Nanobody substitutions against ribonuclease VapC

The target is ribonuclease VapC from Actinomycetes: MIALDASVLIAVLRSADPHHDAALGVFERDDEFVAHTLTLAEVLTGAVRTGQDQELVDLFTRLGIQELGRLENEALRLARLRAETPLKLPDCCVLLAAESQLAALATFDARLAATAAGRGVSVIGG

The starting nanobody, numbered sequentially along its chain, is: QVQLVESGGGLVQAGGSLRLSCAASGSISSLIVMGWYRQAPGKQRELVAAIRTSRSTKYADSVKGRFTLSRDNAKNTVYLQMNSLKPEDTAVYYCNVGLRDDYWGQGTQVTVSS

A model of the two together, with the target as the first chain:
């Protein structure tokens, strides 16, 4: 299982992104994908503004991306991550998705990658 | 640019089977996910099934257990085996590939008579 950061989703959607080919490689893996609700909302915001939101939701379905719903004690778990790490809350959501699902974490964000690795999470893209 | 060649549609009795195929050519990023949508008259187009280069598949709930999507990566071709067909499966079926730059086939009619 691979928990997805917004940076991976953005990169796969943009052919000119410097991480585009690496992001394609994530989705070529024989694995399942999960993303936190807030991570998906972050990526969807631009598509809503351009009227392309349903198209992008359909693409997430075709890529096999599962939305990670609300977790037990999620607020407290996010607060602990936010307090114990240098991460802002959006990245804490990604890290929580990875830890709660015992998943690898895919990201191109160096701070998130380093923090996840320091907590024993396998990092892709890093 | 991506080109799509669809085949395999037609008329079949309820309970029968059909096999659709779609051969694609284009950039590897366009072919990472391939699949089928369908559109019945007066309805919105809906996803039927999708498959990645890894051969990981996703199915609409309405077709699970009856339809099987497979992929030949060497030929960039997907096959939709449709078994136990019902009148409700009557639609135009469209091959779809792409990420941001969606590519669509011209569509093939599937008609299931009672």
């Amino acid at each position: 299982m691979i928990a997805l950061d917004a940076s991976v989703l953005i990169a796969v959607l943009r052919s000119a992104d410097p991480h585009h080919d690496a992001a394609l490689g994530v989705f070529e893996r024989d694995d399942e994908f999960v993303a936190h609700t807030l991570t998906l909302a972050e990526v969807l915001t631009g598509a809503v503004r351009t009227g392309q939101d349903q198209e992008l939701v359909d693409l997430f379905t075709r890529l096999g991306i599962q939305e990670l719903g609300r977790l037990e004690n999620e607020a407290l778990r996010l607060a602990r991550l936010r307090a114990e790490t240098p991460l802002k809350l959006p990245d804490c959501c990604v890290l929580l998705a990875a830890e709660s699902q015992l998943a690898a974490l895919a990201t191109f964000d160096a701070r998130l990658a380093a923090t996840a690795a320091g907590r024993g999470v396998s990092v892709i893209g890093g | 640019q991506v080109q799509l060649v669809e085949s395999g549609g037609g008329l079949v009795q309820a309970g029968g089977s059909l096999r659709l195929s779609c051969a694609a050519s284009g950039s590897i990023s366009s072919l990472i996910v391939m699949g089928w949508y369908r559109q019945a008259p007066g309805k919105q187009r809906e996803l039927v099934a999708a498959i990645r280069t890894s051969r990981s598949t996703k199915y609409a709930d309405s077709v699970k257990g009856r339809f099987t999507l497979s992929r030949d990566n060497a030929k960039n071709t997907v096959y939709l085996q449709m078994n136990s067909l019902k009148p409700e499966d009557t639609a135009v079926y469209y091959c779809n590939v792409g990420l941001r730059d969606d590519y669509w086939g011209q569509g093939t009619q599937v008609t299931v008579s009672s």

All structures and binding outcomes here are computed predictions, not measurements.

Would I32→S, S54→G, G98→T and L99→E help or hurt the interaction? Binder I32 rests on target L24, F27 and E28, S54 on target D30 and L99 on target L59, while G98's backbone hydrogen-bonds to target R62. They are predicted to hurt greatly. No reliable pose emerges, possibly because two hydrophobic contact residues turn polar.

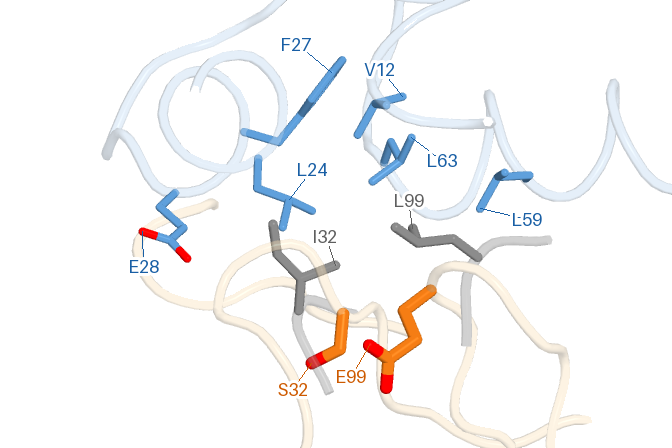
L99→E and I32→S on the earlier pose near target L24, F27 and L59, with old side chains gray, new ones orange and target residues blue. Only one of the repeated predictions is pictured each time, with dashes for its possible hydrogen bonds; the discussion ignores those that don't recur across predictions.

If S29→N, I32→V, R52→I and D102→L went in, would the complex be more or less stable? Binder S29 and I32 touch target L24, R52 hydrogen-bonds to the target backbone, and D102 pairs with target R62. Far less stable, by prediction. The binder cannot be placed with confidence, perhaps because isoleucine and leucine cannot replace those polar bonds.

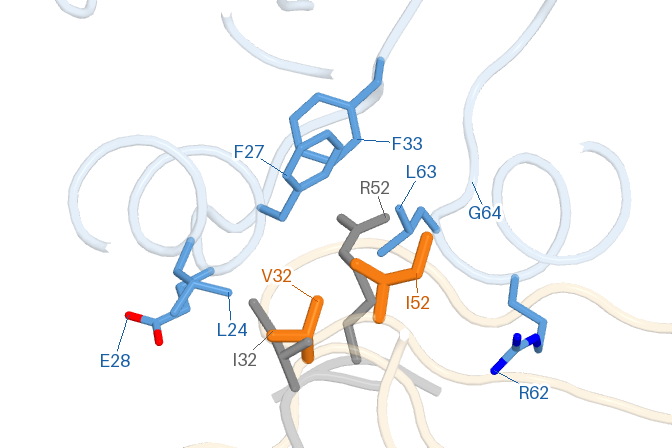
R52→I and I32→V on the earlier pose, near target F27, F33 and L63.

Is the binder worse after S54→N, L99→Y, R100→N and D102→N? The old residues contact target D30, L59, Q52 and R62, respectively. Yes, predicted binding is much worse. No dependable pose explains why, though neutral N102 cannot keep a salt bridge.

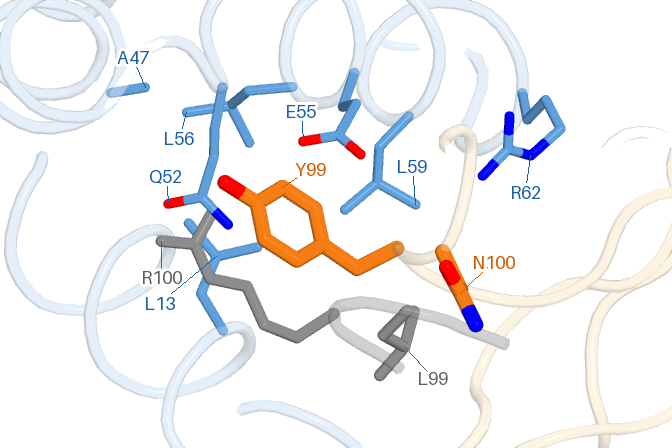
L99→Y and R100→N near target Q52, L59 and R62.

Would K58→N, L99→G and R100→E help or hurt? The old residues meet target T61, L59 and Q52, respectively. They are predicted to help, and this design replaces the start as the baseline. Binder N58 hydrogen-bonds to target T61's backbone, while E100 lies against target L13 and R14 and hydrogen-bonds to S15's side chain and backbone. Binder S30 gains a bond to target H20, and I32 shifts onto target V12 and L63. G99 makes little contact, but its flexibility may let CDR3 settle differently.

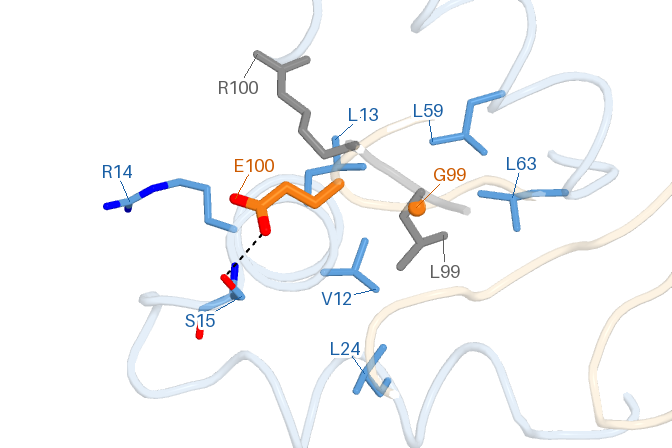
R100→E and L99→G near target L13, R14, S15 and L59.

With I28→T, I32→L and S56→R, would the complex be more or less stable? Binder I28 has no lasting contact, I32 touches target V12 and L63, and S56 hydrogen-bonds to target D30. More stable, as modelled, so all three enter the baseline. T28 stays free and L32 keeps the same partners. Binder R56 forms a salt bridge with target D30 and bonds to D31's backbone. Positive charge beside this acidic loop plausibly outweighs the backbone bonds that binder R52 loses.

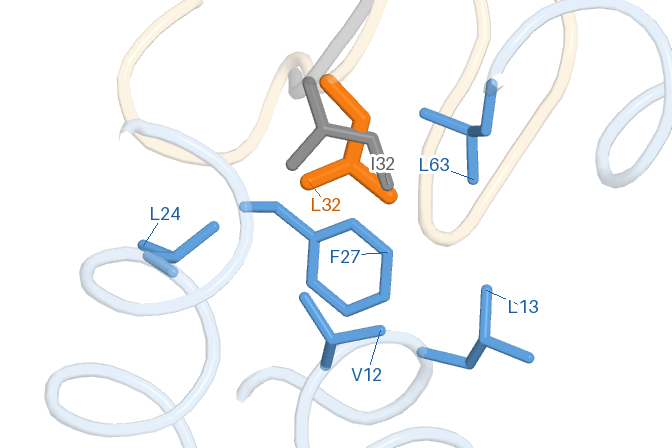
I32→L near target V12, F27 and L63.

Is the binder worse than the baseline after L32→Y, R56→K and N58→T? Binder L32 touches target V12 and L63, R56 holds target D30 and D31, and N58 bonds to target T61. Yes, predicted binding is far worse. Y32 bonds to target V12's backbone and K56 pairs with target E32, but the bonds to target H20, D31 and T61 disappear. Charge alone may not be enough at position 56.

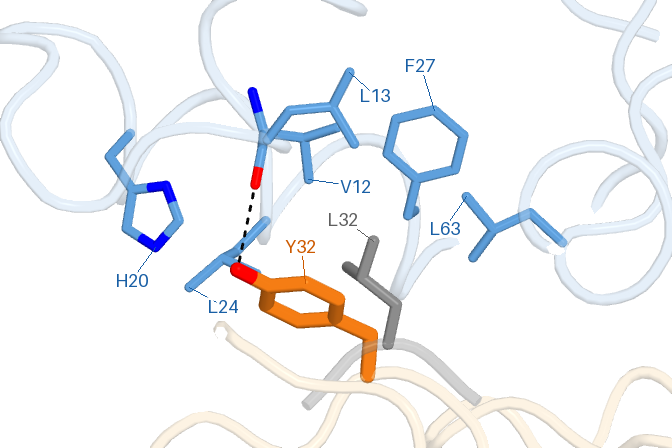
L32→Y near target V12, L24 and L63.

Would S54→R, R56→N and V97→W help or hurt? Binder S54 and R56 contact target D30, and V97 grazes target R62. The prediction is that they hurt. R54 and N56 only brush the acidic loop, and W97 finds no steady partner. An arginine at 54 apparently cannot stand in for the one at 56.

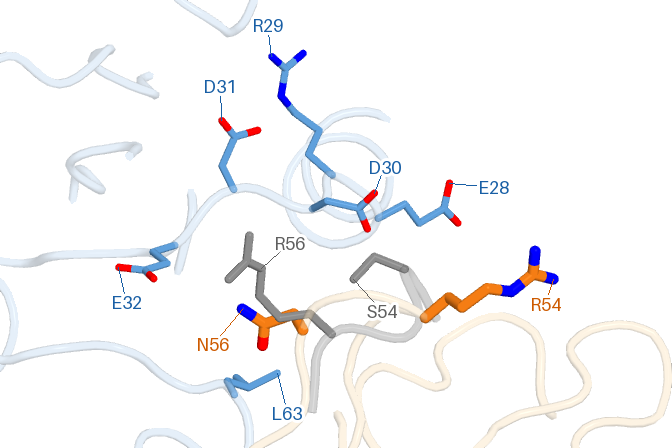
R56→N and S54→R near target D30, D31 and E32.

If S54→D, G98→F and E100→D went in, would stability rise or fall? Binder S54 touches target D30, G98 skims target L59 and R62, and E100 bonds to target S15. Predicted stability falls sharply. F98 reaches target V12, L59 and L63, but D54 probably repels target D30, and the shorter D100 loses the hydrogen bonds to S15.

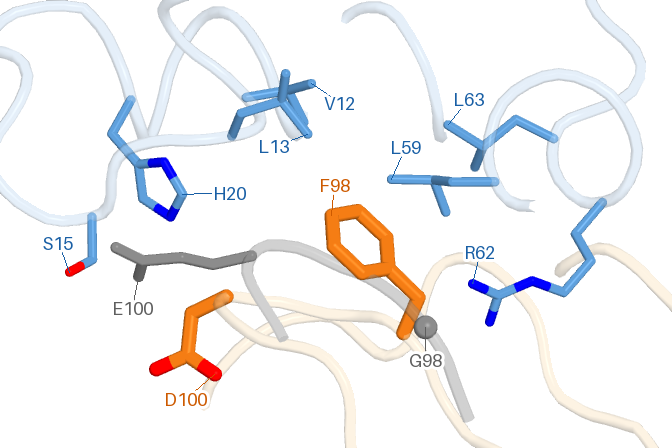
G98→F and E100→D near target V12, S15, L59 and L63.

Is the binder worse after L32→S, R56→Y and N58→V? Binder L32 sits on target V12 and L63, R56 pairs with target D30, and N58 bonds to target T61. Yes, it is expected to bind far worse. S32 loses contact, Y56 leans on target D31 and E32, and V58 cannot make the side-chain hydrogen bond. Any of these changes could contribute.

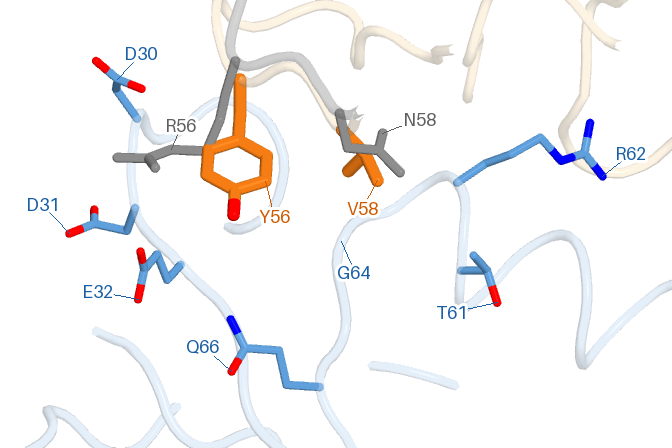
R56→Y and N58→V near target D31, E32 and T61.

Would S29→A, R52→Y and V97→Y make the complex more or less stable? Binder S29 and V97 hardly reach the target, whereas R52 bonds to target D31's backbone and lies against F33 and L63. Much less stable, in the prediction. No trustworthy pose results. Losing R52 is the likeliest cause, though this design does not isolate it.

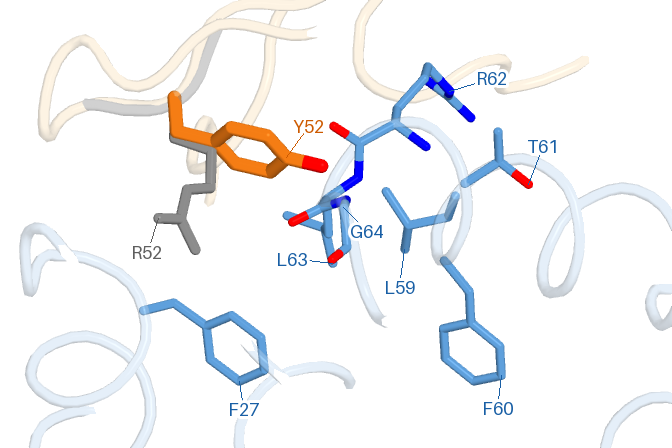
R52→Y on the earlier pose, near target F27, R62 and L63.

Is the binder worse after L31→I, T53→S, R55→G and D101→R? Of these, only binder T53 even brushes the target, at F27 and E28. No, it is predicted to bind better, and it becomes the baseline. The new residues make almost no contact, so the effect is probably indirect: binder R52 regains backbone bonds to target F27 and R29, perhaps because CDR2 sits differently.

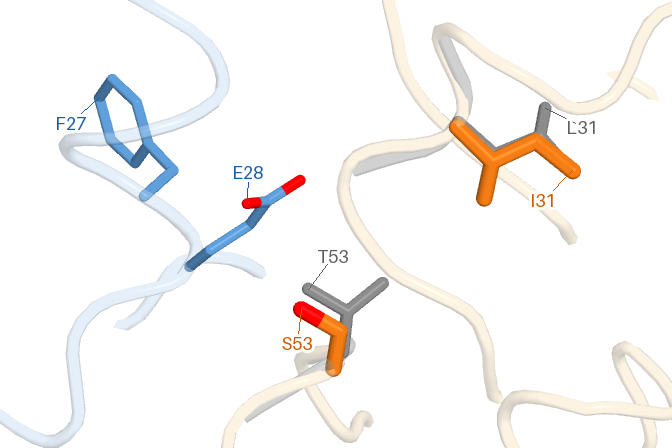
T53→S and L31→I with target F27 and E28.

Would S29→N, S54→R, R56→T and E100→D help or hurt? Binder S29 grazes target L24, S54 touches target D30, R56 now pairs with target D30 and E32, and E100 bonds to target S15. They hurt the modelled interaction. N29 and R54 keep similar contacts, but T56 and D100 seem too short to maintain the old bonds, and T56 also lacks the charge.

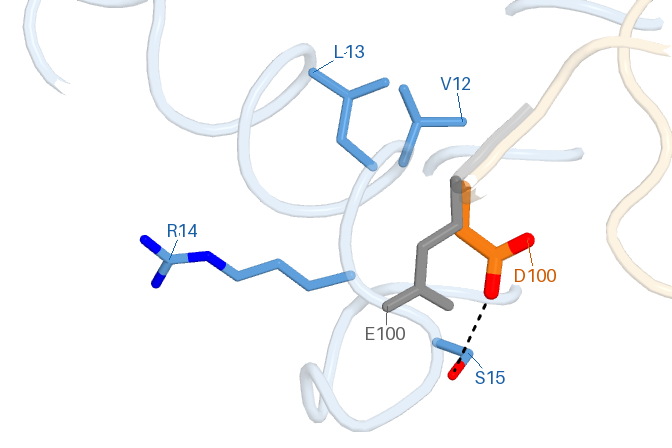
E100→D near target L13, R14 and S15.

With R56→Y, E100→L and D102→Q, would the complex be more or less stable? The old residues hold the target's acidic loop, S15 and R62, respectively. Less stable, as computed. Y56 rests on target D31 and E32, L100 moves to target E55 and L56, and Q102 merely touches target R62. Packing appears to be a poor exchange for salt bridges and hydrogen bonds here.

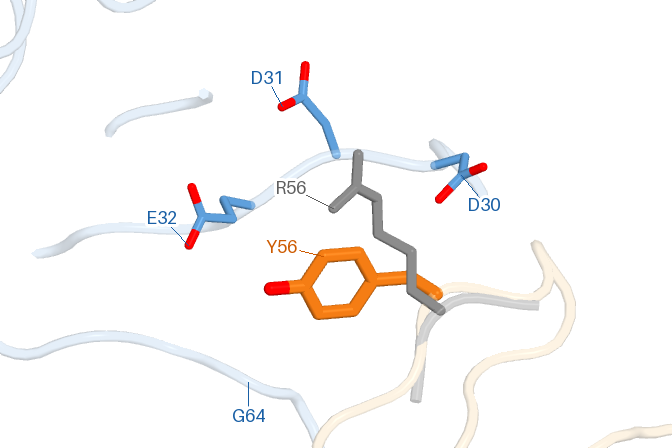
R56→Y near target D30, D31 and E32.

Is the binder worse after L32→I, V33→W, A50→D and E100→K? Binder L32 touches target V12, F27 and L63, V33 and A50 lie against target R62, and E100 bonds to target S15. Yes, predicted binding is far weaker, with no reliable pose. Isoleucine was tolerated at 32 earlier, so suspicion falls on the bulk of W33 or the altered charges.

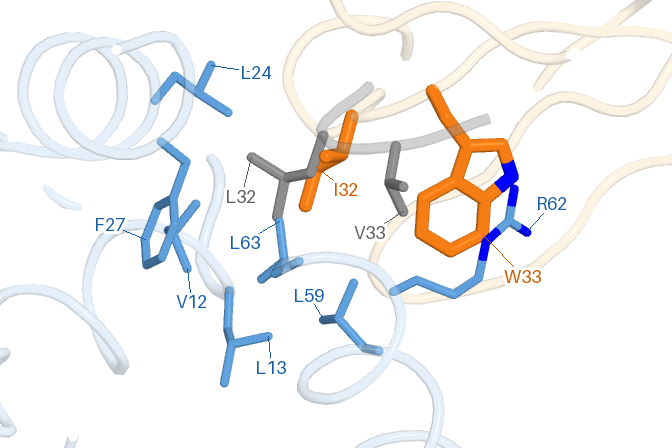
L32→I and V33→W near target V12, F27, R62 and L63.

Would S30→D, E100→L and D102→Q help or hurt? The old residues bond to target H20, S15 and R62, respectively. They are expected to hurt. D30 keeps its bond, L100 touches target S15 without bonding, and Q102 offers target R62 a hydrogen bond in place of a salt bridge. Those last two changes probably explain the decline.

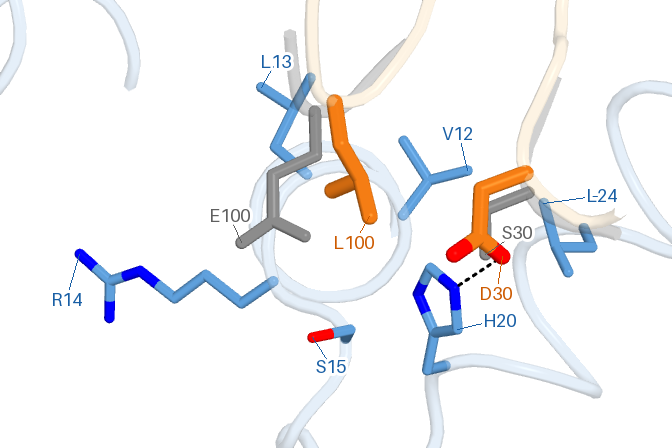
E100→L and S30→D near target L13, S15 and H20.

If R56→Y, G99→L and E100→L went in, would stability rise or fall? Binder R56 pairs with target D30 and E32, G99 skims target L13 and L59, and E100 bonds to target S15. Predicted stability falls. Both leucines reach target L59 and Y56 touches target D31 and E32, but this seemingly cannot repay the lost salt bridges and the bonds to target S15 and H20.

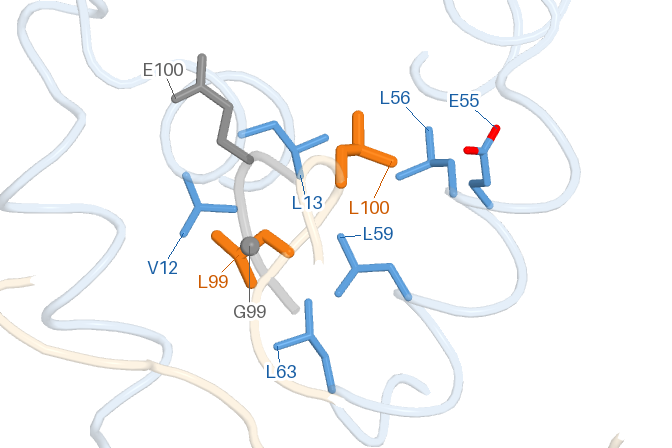
E100→L and G99→L near target L13, L56 and L59, with the old binder laid onto the new pose.

Is the binder worse after S30→N, S54→N and R56→Y? Binder S30 bonds to target H20, while S54 and R56 meet the acidic loop. Yes, it is predicted to bind worse. N30 keeps its bond and N54 bonds to target R29's backbone, but Y56 only touches target G64. Losing arginine's salt bridges is again a likely cause.

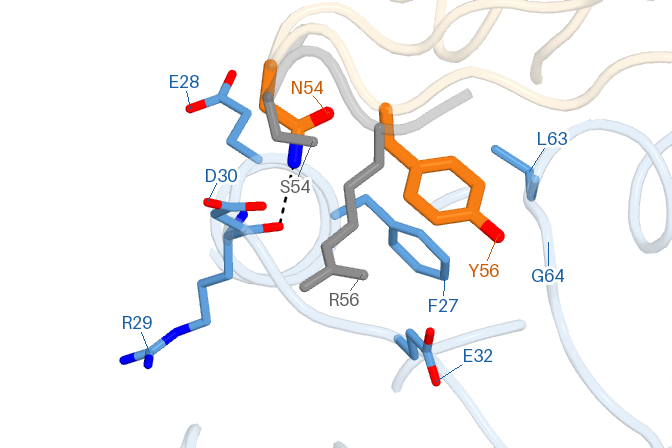
R56→Y and S54→N near target R29, D30, E32 and G64.

The best design overall carries I28→T, L31→I, I32→L, T53→S, R55→G, S56→R, K58→N, L99→G, R100→E and D101→R. Its interface is confidently modelled, and it is predicted to bind far better than the start.

Its sequence is: QVQLVESGGGLVQAGGSLRLSCAASGSTSSILVMGWYRQAPGKQRELVAAIRSSGRTNYADSVKGRFTLSRDNAKNTVYLQMNSLKPEDTAVYYCNVGGERDYWGQGTQVTVSS

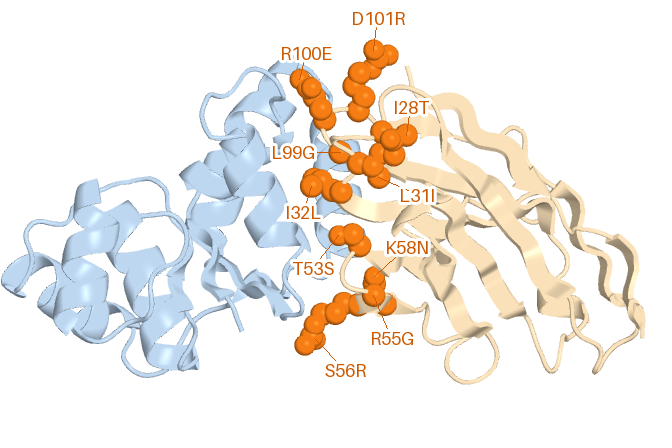
The final complex, with the target pale blue, the binder pale orange and side chains that differ from the start as orange spheres.

The predictions favor polar bonds around a small hydrophobic patch, although substitutions always come in groups, so individual roles are inferred. In CDR2, they favor arginine at 56 for target D30 and E32, arginine at 52 for the nearby backbone, and asparagine at 58 for target T61. In CDR3, they favor glutamate at 100, long enough to reach target S15, with glycine before it. Aspartate at 102 pairs with target R62, which binder V33, Y37, L47, A50 and N96 also surround. In CDR1, leucine at 32 suits target V12, F27 and L63, and a small polar residue at 30 suits target H20. The predictions argue against replacing binder R52 or R56, shortening or neutralizing E100, neutralizing D102, putting a polar residue at 32, or placing an acid beside target D30.